Interviewer: The starting design is an antibody Fv against a peptidoglycan-binding domain-containing protein from Streptomyces.

The target sequence is MNTGLGPAGSVDDAPVLARGDRGNNVLDLQRRLRTAGIGTAPLDGVYGQPTEAAVQNYQALRGIRTDPSGVYGPDTRAVLEAET

The starting heavy and light chains are VH: DVQLQESGPSLVKPSQTLSLTCSVTGDSITRGYWSWIRKFPGNRLEYMGYVNYNGDTFYNPSLKSRISITRDTSKNQYYLDLNSVTTEDTATYYCANESTGYWGQGTLVTVSA VL: DIVLTQSPATLSVTPGNSVSLSCRASQSVILSLHWYQQKSHESPRLLIKYALLRHSGIPSRFRGRGRGTRFRLSINSVETEDFGMYFCQQTHSDSSTFGGGTKLEIK

Numbering runs sequentially along each chain. How does this antibody sit?

Designer: The structures and binding effects described here are all computed, not measured. In the model, the antibody surrounds target R65, an arginine in a loop. Heavy Y33 and Y50 lie against it, heavy Y47 hydrogen-bonds to it, and heavy E98 and light D94 form salt bridges with it. Heavy S99 hydrogen-bonds to its backbone, while heavy Y53 reaches target S69.

The light chain covers the neighboring helices. Light I30 and S32 meet target R62, light L31 rests on target V79 and A82, light K49 pairs with target D75, and light R67 reaches target A82 and E83. Light Y50 spans loop and helix, from target G63 through T66 to D75 and V79. This design is our initial reference, and any variant that improves on the reference replaces it.

Interviewer: What does light L53I do, in CDR-L2?

Designer: It is predicted to be harmless, with no clear gain. Isoleucine lies against target D75 and A78, just as leucine does. This patch of helix seems to tolerate either branching pattern, and the reference stays as it is.

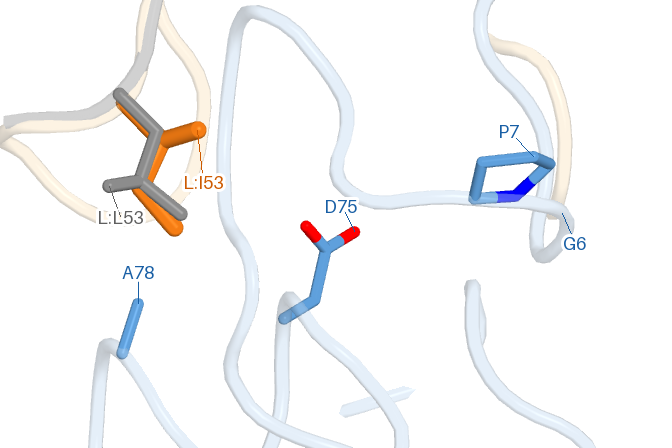
Light L53I is shown near target D75 and A78, with the old side chain in gray, the new one in orange and target residues in blue. Each close-up shows one of several predicted models, with close polar atoms joined by dashes; a bond that most other predictions lack is treated as absent in the text.

Interviewer: And light L31I+L52I, in CDR-L1 and CDR-L2?

Designer: Predicted affinity falls. Light I31 keeps target V79 and A82 and adds A78, while position 52 loses its faint touch on target A82. Some contacts form elsewhere, but light S32 and Y50 lose their hydrogen bonds to the backbone of target R62 and G63, respectively. Those losses may outweigh the gains, though this variant cannot say which substitution is responsible. Neither is kept.

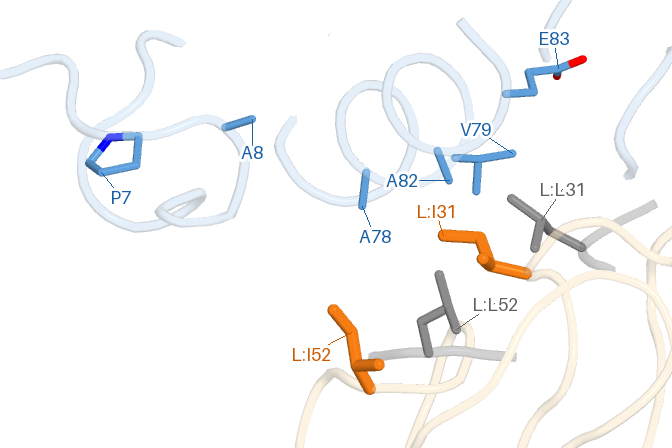
Light L31I+L52I is shown with target A78, V79, A82 and E83.

Interviewer: How does light H92L fare, in CDR-L3?

Designer: This variant is expected to be a stronger binder. The histidine only grazes target L61, whereas leucine settles against target R62. Arginine has a stretch of hydrocarbon beneath its charged tip, and a nonpolar neighbor probably suits that stretch. Light H92L enters the reference.

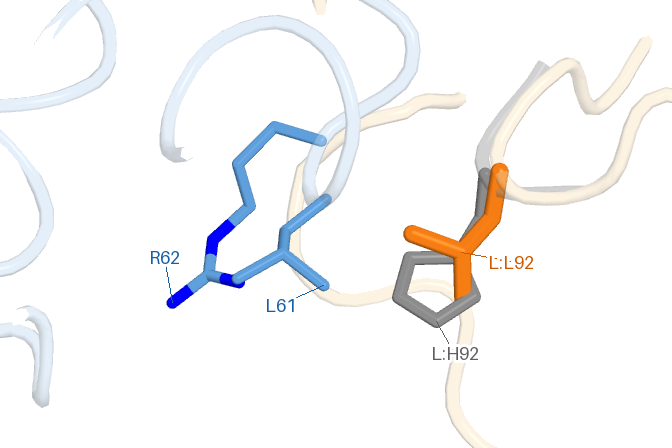
Light H92L is shown beside target L61 and R62.

Interviewer: What about light L53F?

Designer: Predicted affinity is essentially unchanged. Leucine touches both target D75 and A78, and phenylalanine keeps only A78. The larger ring finds no additional steady partner, which may be why it brings no advantage. The reference retains leucine.

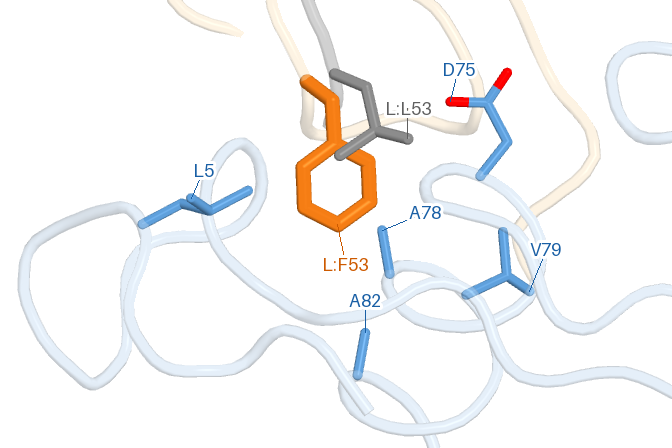
Light L53F is shown with target D75, A78, V79 and A82.

Interviewer: What happens with light I30F, in CDR-L1?

Designer: That substitution is predicted to be helpful. Both side chains lie against target R62, so the partner is the same. An aromatic ring offers arginine a broad face and the possibility of a cation–pi interaction, which is a plausible reason for the gain. The reference now carries light I30F+H92L.

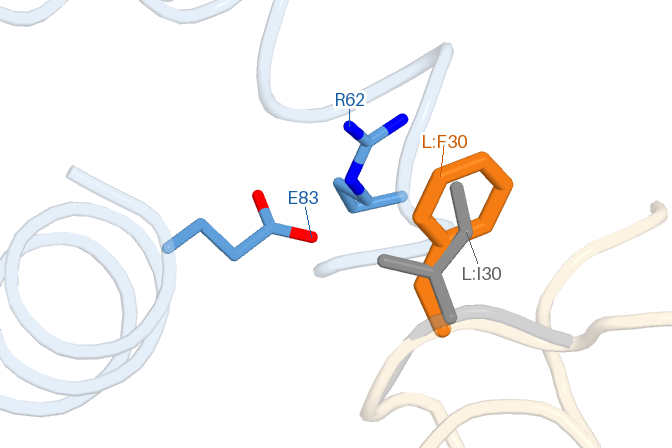
Light I30F is shown near target R62 and E83.

Interviewer: And light L53F+S93A, in CDR-L2 and CDR-L3?

Designer: Predicted affinity rises, and both substitutions join the reference. Light F53 again keeps target A78 and gives up D75, while light A93 only brushes target R65, as the serine does. Heavy S99 and light Y50 actually lose hydrogen bonds to the backbone of target R65, so the contacts do not explain the gain. Light L53F alone makes little difference on the earlier reference, but that one lacks light F30, so the credit cannot simply go to the alanine.

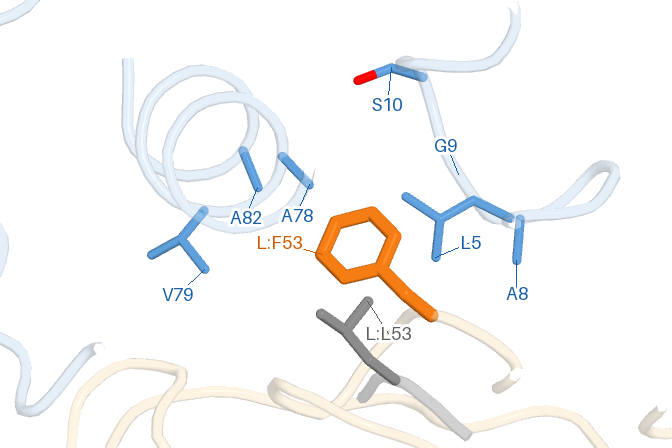
Light L53F is shown with target L5, A78, V79 and A82.

Interviewer: What comes of heavy S99Q, in CDR-H3, together with light R54K?

Designer: The pair is predicted to be harmless but no improvement, so it is not adopted. Heavy S99 is by now only in glancing contact with target R65 and T66. The longer glutamine hydrogen-bonds to the backbone of target R65 and leans on T66, but light Y50 loses its packing against that threonine, so the effects may cancel. Neither arginine nor lysine at light 54 engages the target steadily.

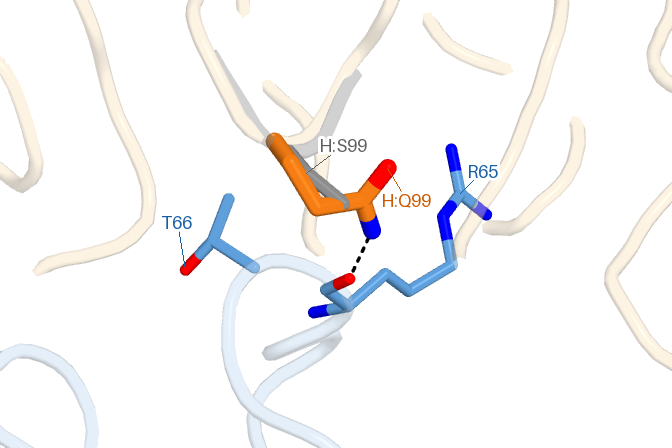
Heavy S99Q is shown beside target R65 and T66.

Interviewer: How about heavy E98S with light L31I?

Designer: This is expected to be a much weaker binder. Serine is short and uncharged, and it cannot keep the salt bridge that heavy E98 makes with target R65. Light 31 touches target V79 as either leucine or isoleucine. The antibody shifts, with heavy Y50 coming off target R65 and light F30 gaining target V79 and E83. The lost charge pair is a reasonable suspect, but the two substitutions arrive together, and both are dropped.

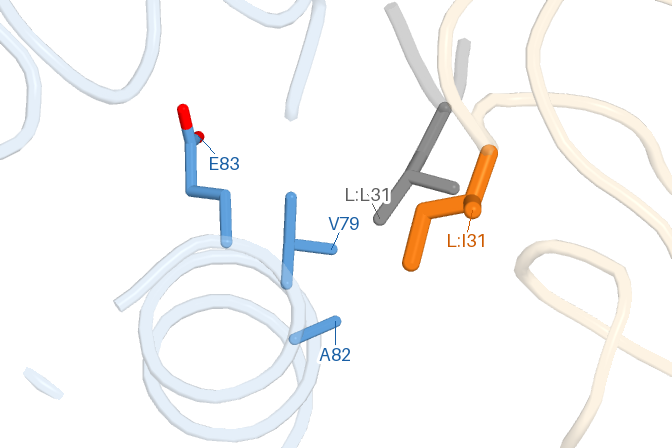
Light L31I is shown with target V79, A82 and E83.

Interviewer: What is the outcome for light Y50K+D94W?

Designer: Predicted affinity falls sharply, and the model no longer places the antibody with any confidence. In the reference, light Y50 contacts target I64, T66, D75 and V79, and light D94 forms a salt bridge with target R65. The variant removes both a broad ring and a complementary charge. Either could matter, and the new contacts cannot be read reliably. The reference stands.

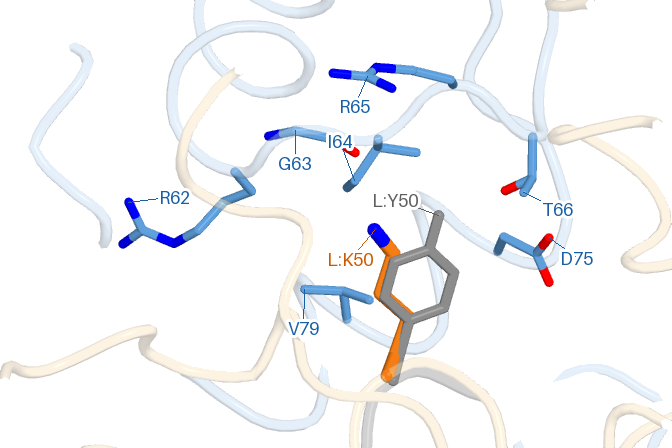
Light Y50K, with the variant laid onto the reference pose, is shown near target I64, T66, D75 and V79.

Interviewer: And heavy Y53V, in CDR-H2, with light T91I, in CDR-L3?

Designer: Together they leave predicted affinity about level. Heavy Y53 only skims target S69 in the reference, and valine has no steady contact, so there is probably little to lose. Light I91 turns a marginal contact with target G63 into a firmer one. Some nearby contacts form, while light L31 slips off target V79 and light Y50 loses its packing with target T66. It looks like an even trade, and neither substitution is retained.

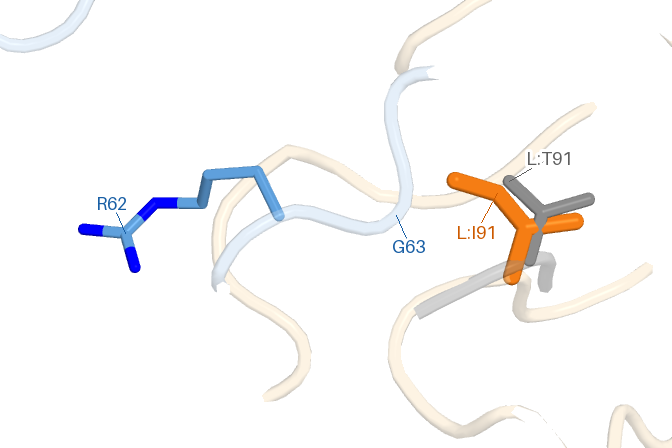
Light T91I is shown next to target R62 and G63.

Interviewer: What does light L31I do by itself?

Designer: It is predicted to be very harmful. Isoleucine still touches target V79, and light F30 even gains target V79 and A82, so the contacts offer no clear cause. Isoleucine branches closer to the backbone than leucine, which might alter how CDR-L1 fits against the helix. This substitution could account for the decline in both earlier pairs containing it, so the separate cost of heavy E98S remains unknown. Leucine stays.

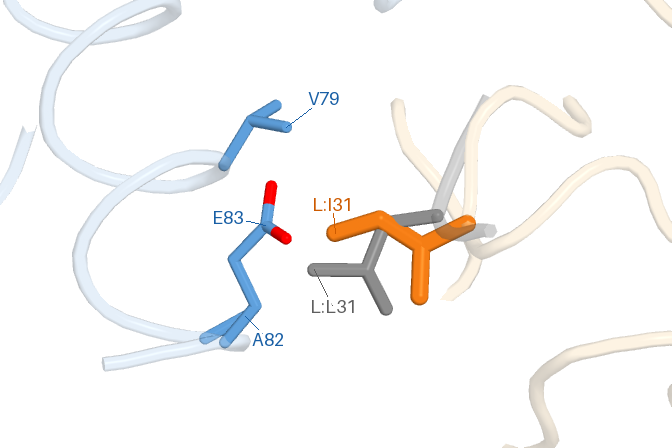
Light L31I is shown alongside target V79, A82 and E83.

Interviewer: And light Y50T, in CDR-L2?

Designer: The variant is expected to be a far weaker binder. Tyrosine lies across target I64, T66, D75 and V79 and hydrogen-bonds to T66, while threonine reaches only D75. The antibody shifts, and new contacts from light F30, light K49 and heavy S99 do not compensate. A hydroxyl on a short side chain apparently cannot replace a ring that spans loop and helix. That also fits the variant with lysine here, and tyrosine is kept.

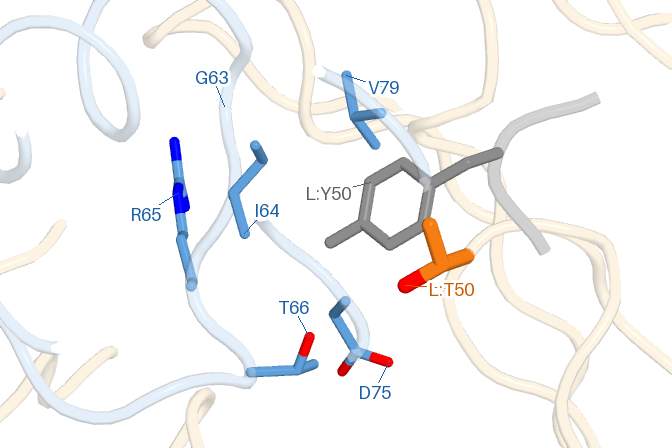
Light Y50T is shown among target I64, T66, D75 and V79.

Interviewer: How does light F30R turn out?

Designer: Predicted affinity falls, so the reference keeps phenylalanine. The arginine still lies against target R62 and gains a salt bridge with target E83. However, it also puts a positive charge close to target R62. That repulsion, along with the missing ring, probably costs more than the salt bridge returns.

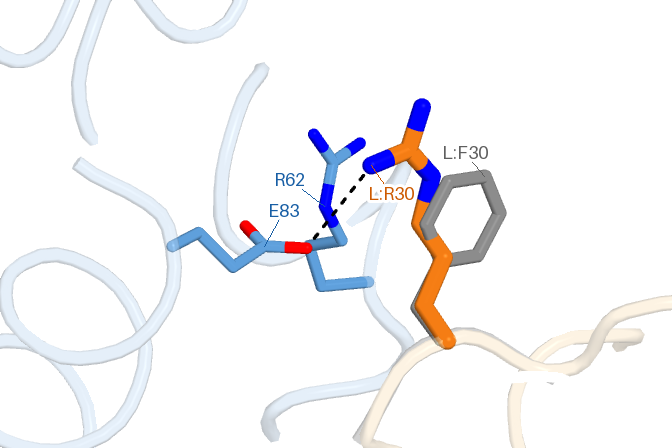
Light F30R is shown with target R62 and E83.

Interviewer: What about light F30G?

Designer: That one is predicted to be severely harmful and is not kept. Glycine has no side chain, so the contact with target R62 disappears, and the loop may also become more flexible. Taken together, the residues tried here suggest that covering target R62 matters, and that an uncharged ring does it best.

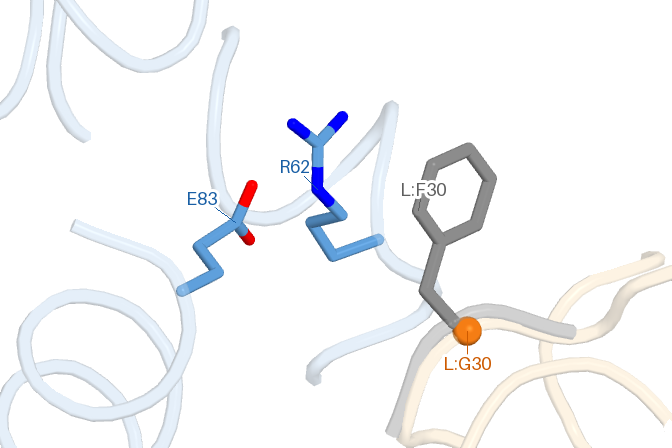
Light F30G is shown near target R62 and E83.

Interviewer: What does heavy S99N give?

Designer: It is predicted to be harmless, without being helpful. Asparagine turns serine's glancing contact into a hydrogen bond with the backbone of target R65, but light Y50 again loses its packing against target T66. As with glutamine, the extra hydrogen bond seems to bring no net benefit. Serine remains.

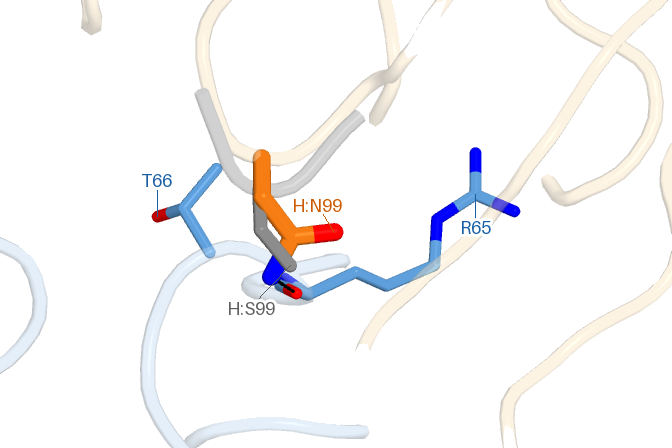
Heavy S99N is shown with target R65 and T66.

Interviewer: And light K49Y, in the framework?

Designer: Predicted affinity falls steeply. Lysine lies against target D75 and forms a salt bridge with it, whereas tyrosine loses both interactions and touches target L5 instead. That nonpolar contact appears to be a poor replacement for the charge pair, so lysine stays.

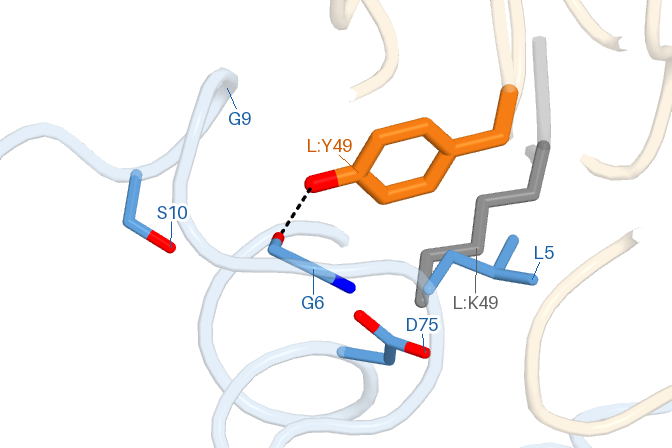
Light K49Y is shown with target L5 and D75.

Interviewer: Which design comes out best overall?

Designer: The one carrying light I30F+L53F+H92L+S93A, with the heavy chain unchanged. It is expected to be a much stronger binder than the start, and its interface is modelled with confidence.

Its sequences are VH: DVQLQESGPSLVKPSQTLSLTCSVTGDSITRGYWSWIRKFPGNRLEYMGYVNYNGDTFYNPSLKSRISITRDTSKNQYYLDLNSVTTEDTATYYCANESTGYWGQGTLVTVSA VL: DIVLTQSPATLSVTPGNSVSLSCRASQSVFLSLHWYQQKSHESPRLLIKYALFRHSGIPSRFRGRGRGTRFRLSINSVETEDFGMYFCQQTLADSSTFGGGTKLEIK

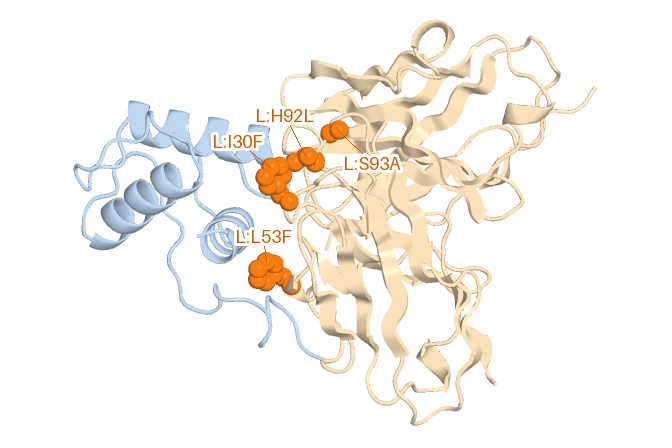
The final complex is shown with the target in pale blue, the binder in pale orange and side chains that differ from the start as orange spheres.

Interviewer: What does this target want from a binder?

Designer: The predictions favor uncharged bulk around target R62, with an aromatic ring at light 30 and leucine at light 92. They favor tyrosine at light 50 to span target I64, T66, D75 and V79, lysine at light 49 opposite target D75, and leucine at light 31 against target V79. Target R65 stays surrounded by heavy-chain tyrosines and the acids heavy E98 and light D94, although no variant isolates their individual contributions. Light F53 and A93 are favored as a pair, while light 53 by itself and heavy 99 appear tolerant.

The changes to avoid are a positive charge or a missing side chain at light 30, isoleucine at light 31, a small residue at light 50, and loss of the charge at light 49. In these predictions, an added hydrogen bond or salt bridge is no guarantee of a gain, because the neighboring charges and packing also appear to count.